The site on 2-amino-4-hydroxy-6-hydroxymethyldihydropteridine pyrophosphokinase from Hyphomicrobiales posed a problem of mixed chemistry. Acidic side chains lay close to arginines, and aromatic and aliphatic surfaces were interspersed with exposed loop backbone. A 76-residue minibinder had to cover this surface while replacing the water around its polar groups with suitable partners. All structures and binding effects here came from computation, not measurement.

Target sequence: MTKDATSGARPAPTEIGLGFGSNVGDKKANLFRAMERVFAGPEIEFVEASSVWRTAPWGYLDQDWFANACAIGRTTLSPEEALAFTQSVEEELGREETFRWGPRVIDVDILYLGDARIASERLVIPHREMFNRAFVLTPLAEIRPDLTLDGRSIRQAAARTGEQGFSRLAPPWRPGPDN

Starting binder: QITDEDIDRILEKFDPEILRKLARILAKSKDLEEAKRRIQEEFPGIATEEDIELLAELVEAAGRNQRVRWYFRGPI

Computed backbone of the complex, before any changes:
Amino acid sequence: MTKDATSGARPAPTEIGLGFGSNVGDKKANLFRAMERVFAGPEIEFVEASSVWRTAPWGYLDQDWFANACAIGRTTLSPEEALAFTQSVEEELGREETFRWGPRVIDVDILYLGDARIASERLVIPHREMFNRAFVLTPLAEIRPDLTLDGRSIRQAAARTGEQGFSRLAPPWRPGPDN
Amino acid sequence: QITDEDIDRILEKFDPEILRKLARILAKSKDLEEAKRRIQEEFPGIATEEDIELLAELVEAAGRNQRVRWYFRGPI
């Protein structure tokens, strides 16, 4: 539900946490392209990004690895508007293969939006499974170690899941001079 | 459309390593019939056609559905 009722007052921006992931093509470039698109317009104002991490799903380092990062922004979008926006960025970058079940070039996940608790068919934030996923927790803890979501400490969750076999691929993305 | 029971059924039947292998075959298949054939050839008896149909539905839903995506991103 949006709180924008009139043109006389704008709602205060709310912090949004985003997760970025890619496992096909030039994975680092895909993350940077996605961050550029997400933060180029007025929808979400850039605050901070984590390093880009090389990660392995569930510890299988000899599998297709992922590039993962988290970023923090501020926005007045509702959760549903934010989902529509991040999905538009994903659609713009597309899929590497044309087959129906091929991997997406980029995933842009909404991790949290202020204190919002959303449980709908298409979006659950915060999602209980994020607290079991090092590929989100490691980069999120890098930039928001003191964050608590649903009573759960990001620092503690990151320590519990660990970062076995993760490595930094690149320093944090930053917007260009025009941003 | 996709229920938590659908998700649970697949996650309870297959460990993560097997799910990842099945999802990779799906990703490289042009249609469901090719996916079923290749899974049966490479992993005979491991998944029913109903299992493969549900998995394909879940993988496709993960592209537009962040509730579902968390169960299939990363390990799949």

The starting binder met target W101 with its helical body, while its C-terminal stretch ran past target E121, H127 and D109. Each candidate was made from the running best and compared with it.

## Candidate 1: E60D, G74P

Binder E60, in helix 4, formed a salt bridge with target R100, and loop residue G74 grazed target F66 and F135. The pair was annotated as affinity-enhancing in the prediction. D60 kept the bridge with a shorter side chain, P74 still grazed target F66, and binder R67 gained a bridge to target E121. Proline may have stiffened the tail, but neither substitution was isolated. Both were carried forward.

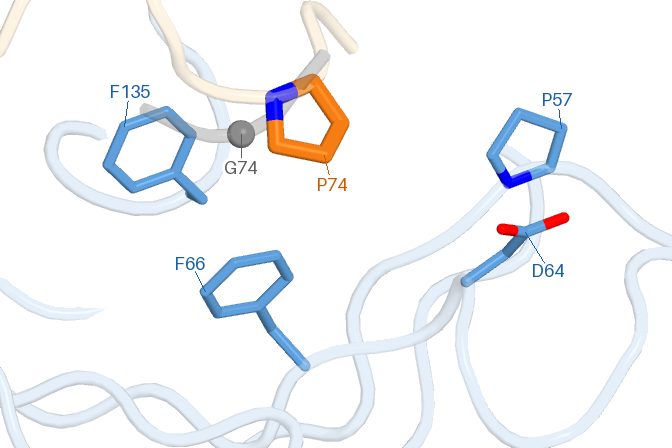
G74P near target P57, D64, F66 and F135, with the old side chain gray, the new one orange and target residues blue. Each close-up shows one of several predicted models, with close polar atoms joined by dashes; the text goes by what most predictions agree on, which may be fewer bonds.

## Candidate 2: D60Y, Q66R, Y71H

Binder D60 paired with target R100, and Y71 lay against target H127 and E129. Loop residue Q66 hydrogen-bonded to the backbone of target V108, I110 and R122. According to the prediction, this variant bound far worse than the running best. R66 gained salt bridges to target E90 and D109 but lost the I110 bond. Binder Y60 touched target R100 without pairing charges, and H71 lost target E129. The new bridges apparently could not repay these losses.

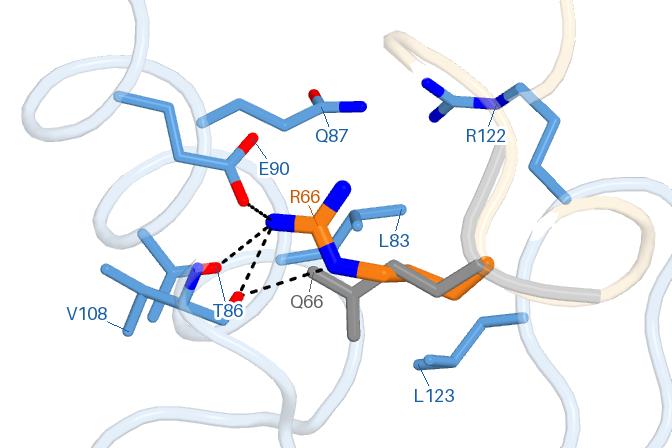
Q66R among target L83, T86, E90, V108 and R122.

## Candidate 3: G63P, N65S

Binder G63, in helix 4, skirted target E90, R95 and R104. N65 hydrogen-bonded to the backbone of target E121 and rested against R122. Set against the running best, the variant was a weaker predicted binder. S65 kept the hydrogen bond but lost the R122 packing, and P63 added little contact. Proline lacks an amide hydrogen and may also have strained the helix.

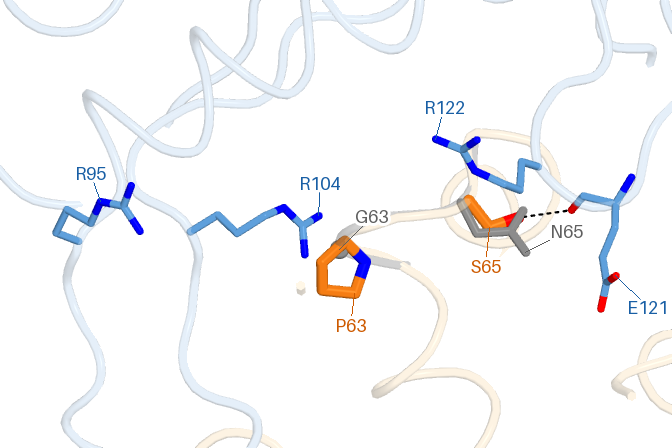
N65S and G63P beside target R95, R104, E121 and R122.

## Candidate 4: I7R, R67N

Binder I7, in helix 1, had no stable target contact. R67 bridged to target E121, lay along V124, and bonded through its backbone to target R122 and H127. The predicted effect on binding was a large impairment. N67 instead hydrogen-bonded to the backbone of target S120, E121 and V124, while R7 stayed off the target. Either the rearranged loop or a charge disturbing the binder's fold could have been responsible.

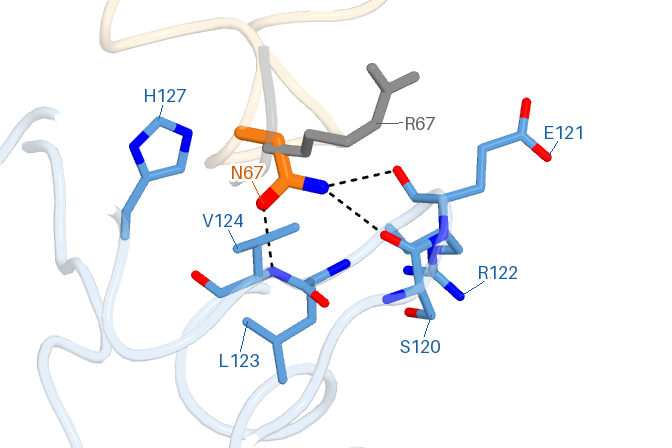
R67N along target S120 to V124 and H127.

## Candidate 5: D60E, R69S

Binder D60 paired with target R100. R69, in helix 5, formed salt bridges with target E90, D107 and D109, despite the nearby positive charge of target R104. Introducing these substitutions gave looser predicted binding. E60 kept its bridge, whereas S69 made no lasting contact. Leaving the acidic cluster without this cation was the likelier cost, although the reversion at position 60 may have contributed.

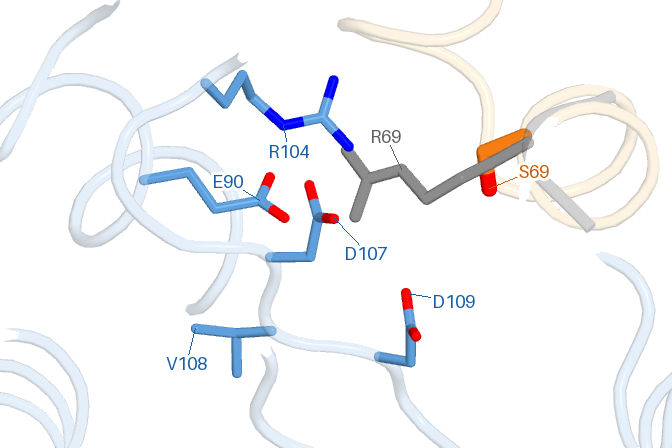
R69S facing target E90, R104, D107 and D109.

## Candidate 6: Q1G, A27S, V59M

Binder Q1 brushed target E121, A27 in helix 2 bordered the target loop around W101, and V59 in helix 4 leaned on W101 itself. Predicted affinity for this variant was lower than for the running best. M59 kept the tryptophan contact, G1 and S27 remained marginal, and binder R67 lost its bridge to target E121. These small changes did not single out a cause.

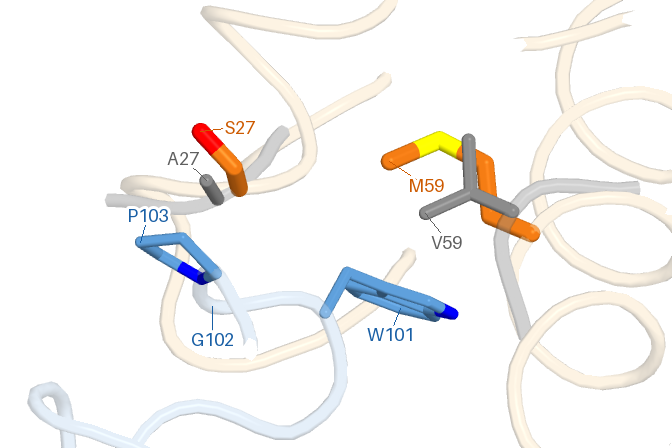
A27S and V59M beside target W101, G102 and P103.

## Candidate 7: L26R, L32A, A56K

Binder L26, L32 and A56, from helices 2, 3 and 4, all enclosed target W101, and A56 also bonded to it through its backbone. The set was annotated as strongly affinity-reducing in the prediction. R26 and A32 left the target, K56 only skimmed W101, and the binder shifted its pose. Adding charges and removing a leucine probably dismantled the nonpolar pocket that suited the indole ring.

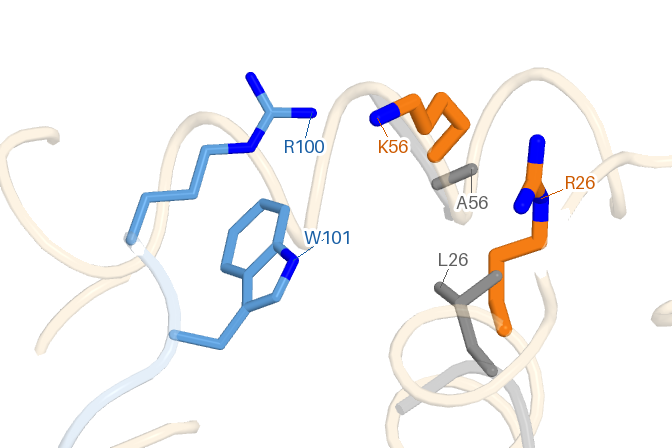
A56K and L26R near target R100 and W101, with the old binder laid onto the new pose.

## Candidate 8: V59M, R67N

Binder V59 touched target W101, and R67 engaged target E121, R122, V124 and H127. According to the prediction, this variant bound about as well as the running best, which was retained. M59 stayed against W101, and N67 again bonded to the target loop's backbone, plausibly replacing what arginine had supplied. Unless M59 was compensating, this pointed to I7R as the main liability in candidate 4, and to Q1G or A27S in candidate 6.

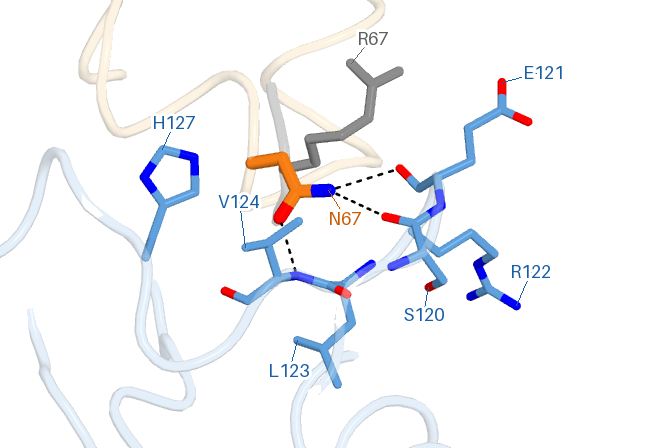
R67N beside target S120, E121, V124 and H127.

## Candidate 9: A56G, I76A

Binder A56 packed against and hydrogen-bonded to target W101, while the terminal I76 rested on target F135 and F166. Compared with the running best, the variant was modelled as a weaker binder. G56 kept the backbone bond without the packing, and A76 moved to target N23 and P103. Both substitutions removed nonpolar surface from aromatic partners, a likely reason for the decline.

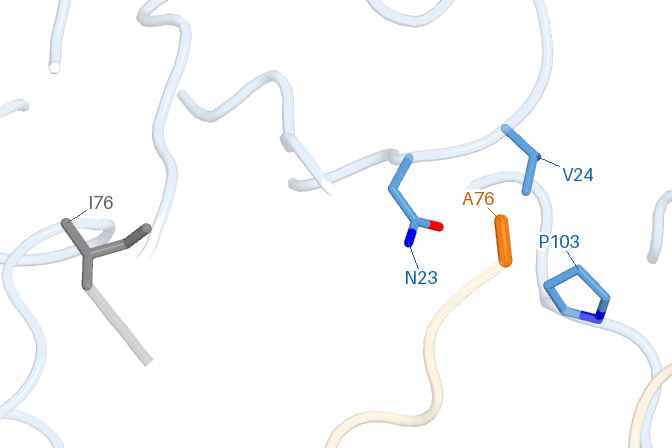
I76A near target N23, V24 and P103, with the old binder laid onto the new pose.

## Candidate 10: L32A, W70D

Binder L32 touched target W101. W70, in helix 5, nestled among target L111, H127, E129, M130, R133, F135 and V136. The prediction for this pair was a severe impairment. No reliable bound arrangement emerged, so new contacts could not be assigned. A small carboxylate seemed poorly suited to the largely nonpolar pocket that tryptophan had filled, though L32A may have shared the blame.

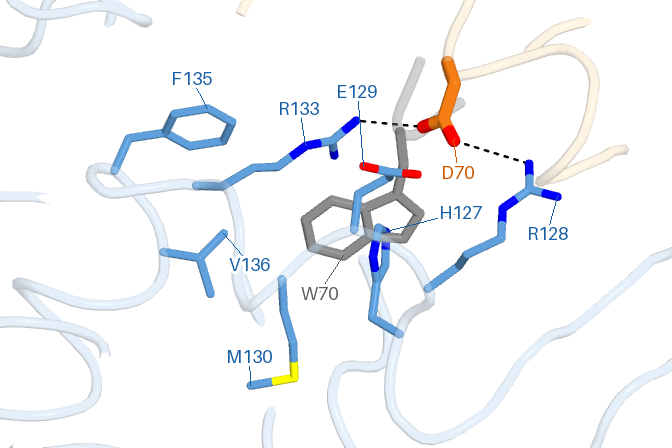
W70D with target H127, E129, M130, R133, F135 and V136.

## Candidate 11: I2R, D31V

Binder loop residues I2 and D31 made only glancing contact with target E121 and W101, respectively. With these substitutions, predicted binding became much looser. R2 had no persistent target partner, V31 remained peripheral, and binder R67 lost its bridge to target E121. The contacts did not explain so large a drop, which may have arisen within the binder's fold.

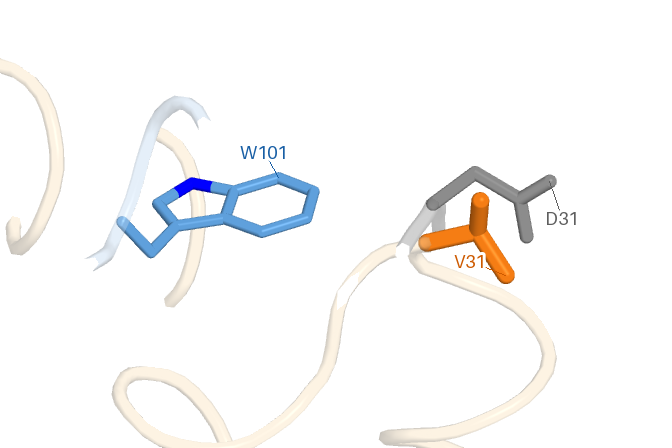
D31V near target W101.

## Candidate 12: A27G, A56S, R69Q

Binder A27 bordered the target's W101 loop, A56 contacted W101 directly, and R69 paired with target E90, D107 and D109. The variant's computed affinity was far lower than that of the running best. G27 and S56 largely preserved their contacts, but Q69 offered only a hydrogen bond to target D107. A neutral amide probably could not replace the cation, and glycine may also have loosened helix 2.

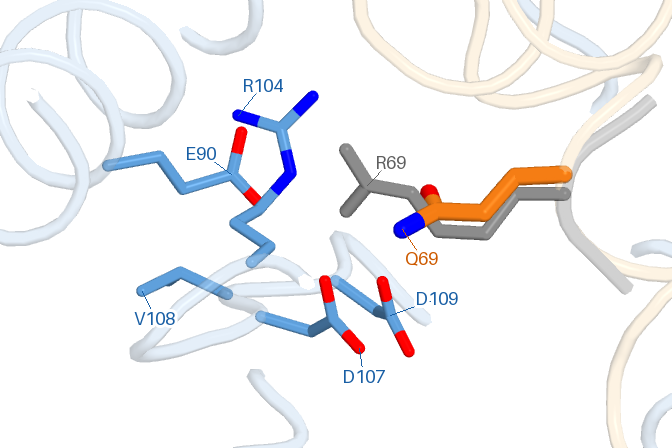
R69Q facing target E90, R104, D107 and D109.

## Candidate 13: G63W, N65Q

Binder G63 lay lightly against target E90, R95 and R104, while N65 bonded to the backbone of target E121 and touched R122. The predicted annotation was affinity-reducing. W63 spread over target E90, E91, G94, R95 and R104, but Q65 lost the E121 bond. Covering charged groups with an indole may have cost more in desolvation than it returned, or the longer amide may have misfitted the loop.

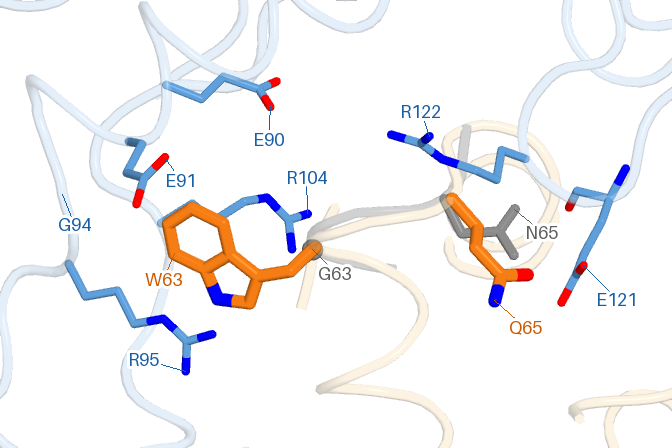
G63W and N65Q among target E90, E91, R95, R104, E121 and R122.

## Candidate 14: D60W, R69N

Binder D60 and R69 formed salt bridges with target R100 and the target's acidic cluster, respectively. According to the prediction, the variant bound much worse than the running best. W60 lay against target R100, and N69 scarcely reached target D109. Both charge pairings were gone, a likely cause consistent with the earlier neutral replacements at these positions, although none was tested alone.

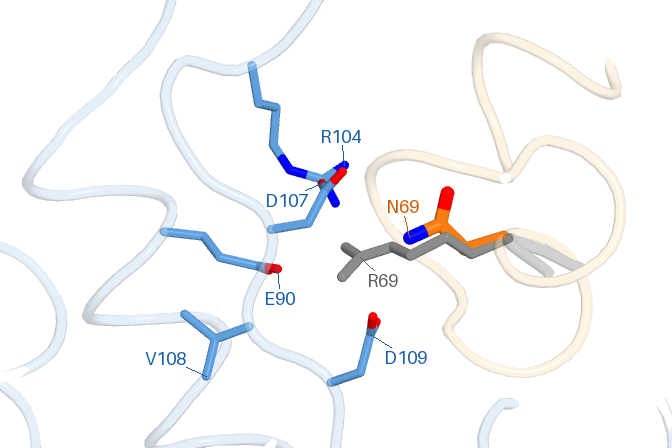
R69N opposite target E90, R104, D107 and D109.

## Candidate 15: R20H, L26F, D31E

In helix 2, binder R20 touched target Y60 and bridged to target D64, while L26 contacted target W101. Binder D31 lay at the edge of that tryptophan. Set against the running best, the variant was a stronger predicted binder. H20 gave up the bridge, F26 retained the W101 contact, and E31 stayed peripheral. Binder D4 gained a bridge to target R128. Phenylalanine may have fitted the indole better, but credit could not be divided. All three were carried forward.

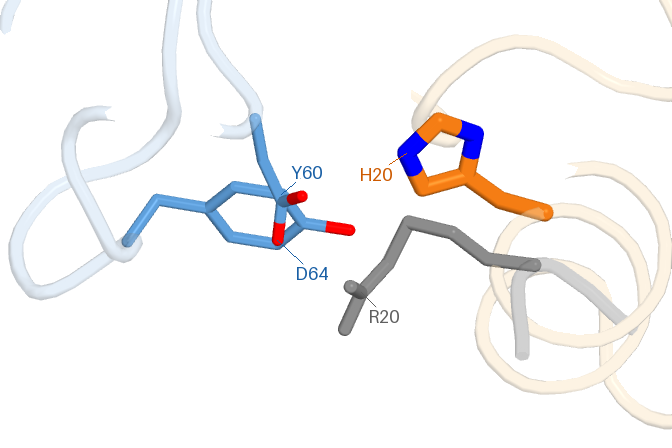
R20H beside target Y60 and D64.

## Candidate 16: A62E, I76L

Binder A62, in helix 4, grazed target R104, and I76 now sat among target T55, A56, P57, Q164 and F166. The computed outcome was a large impairment. E62 formed no bridge with R104, and L76 left the patch for target T161. The tail may have depended on isoleucine's particular shape, and the unpaired carboxylate may have added a penalty.

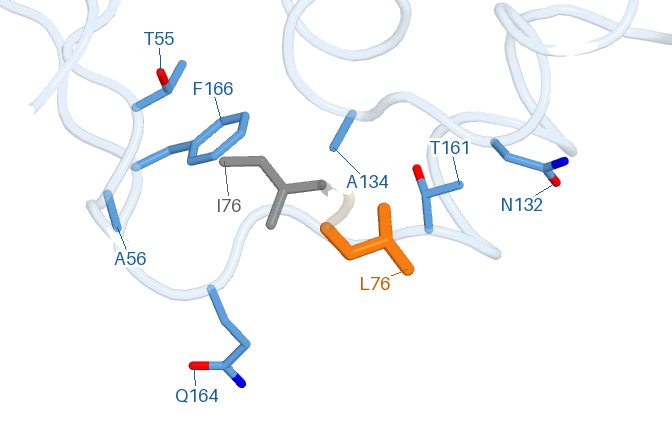
I76L near target T55, A56, T161, Q164 and F166.

## Candidate 17: R24Q, R64H

Binder R24, in helix 2, bridged to target D64, and binder R64, in helix 4, bonded through its backbone to target Q87. Introducing this pair gave tighter predicted binding. Q24 only brushed target D64, while H64 kept the Q87 bond. Binder N65 regained target R122, and Q66 regained target L83 and V108. Less positive charge near an arginine-rich site may have helped, though the contacts gave no clear explanation. Both substitutions were carried forward.

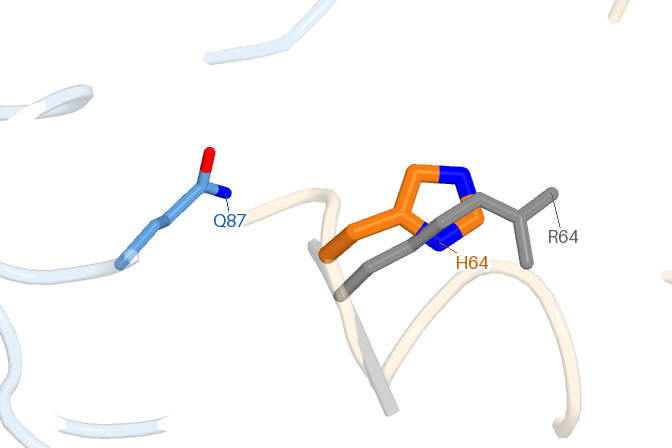
R64H beside target Q87.

## Candidate 18: E31A, R67F

Binder E31 bordered target W101, and R67 hydrogen-bonded to the backbone of target E121, R122 and H127 while lying along V124. Predicted affinity for this variant was far below that of the running best. A31 remained marginal, and F67 kept V124 and H127 but lost E121 and R122. Unlike arginine or asparagine, phenylalanine had no side-chain donor for the target backbone, a plausible cause, although E31A was not isolated.

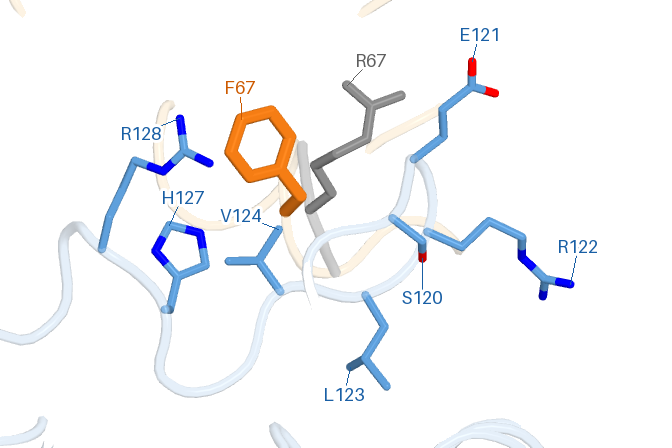
R67F along target E121, R122, V124 and H127.

## What the target wanted

Candidate 17 was the overall best, with a confidently modelled interface and far better predicted binding than the start. It carried R20H, R24Q, L26F, D31E, E60D, R64H and G74P.

Final binder: QITDEDIDRILEKFDPEILHKLAQIFAKSKELEEAKRRIQEEFPGIATEEDIELLAELVDAAGHNQRVRWYFRPPI

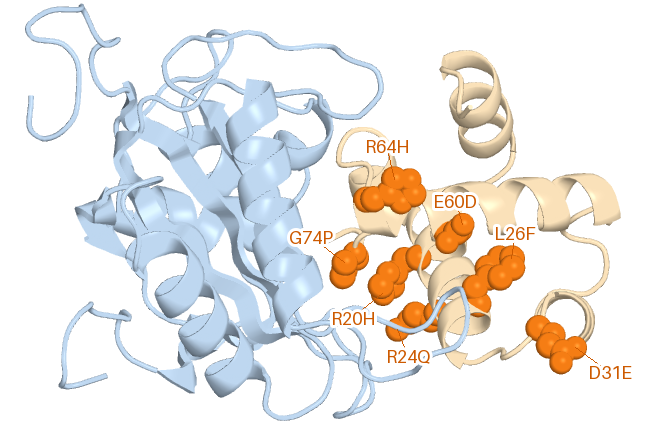
The final complex, with the target pale blue, the binder pale orange and side chains that differ from the start as orange spheres.

Because substitutions came in groups, the preferences at single positions remained inferences. The predictions favored nonpolar anchors: binder F26, L32, A56 and V59 around target W101, W70 in the pocket lined by target L111, M130 and V136, and I76 against target P57 and F166. They favored arginine at binder position 69 for target E90, D107 and D109, and an acid at position 60 for target R100. Along the target's exposed backbone, they favored hydrogen-bonding side chains: binder N65, Q66, and arginine or possibly asparagine at 67.

The predictions disfavored shrinking or charging the anchors, neutralizing positions 60 and 69, and placing proline or tryptophan at 63. Designs with arginine replacing binder I2 or I7 also fared badly, although those positions had little or no target contact. Salt bridges were not equally valuable, since those to target D64 were given up as predicted binding improved.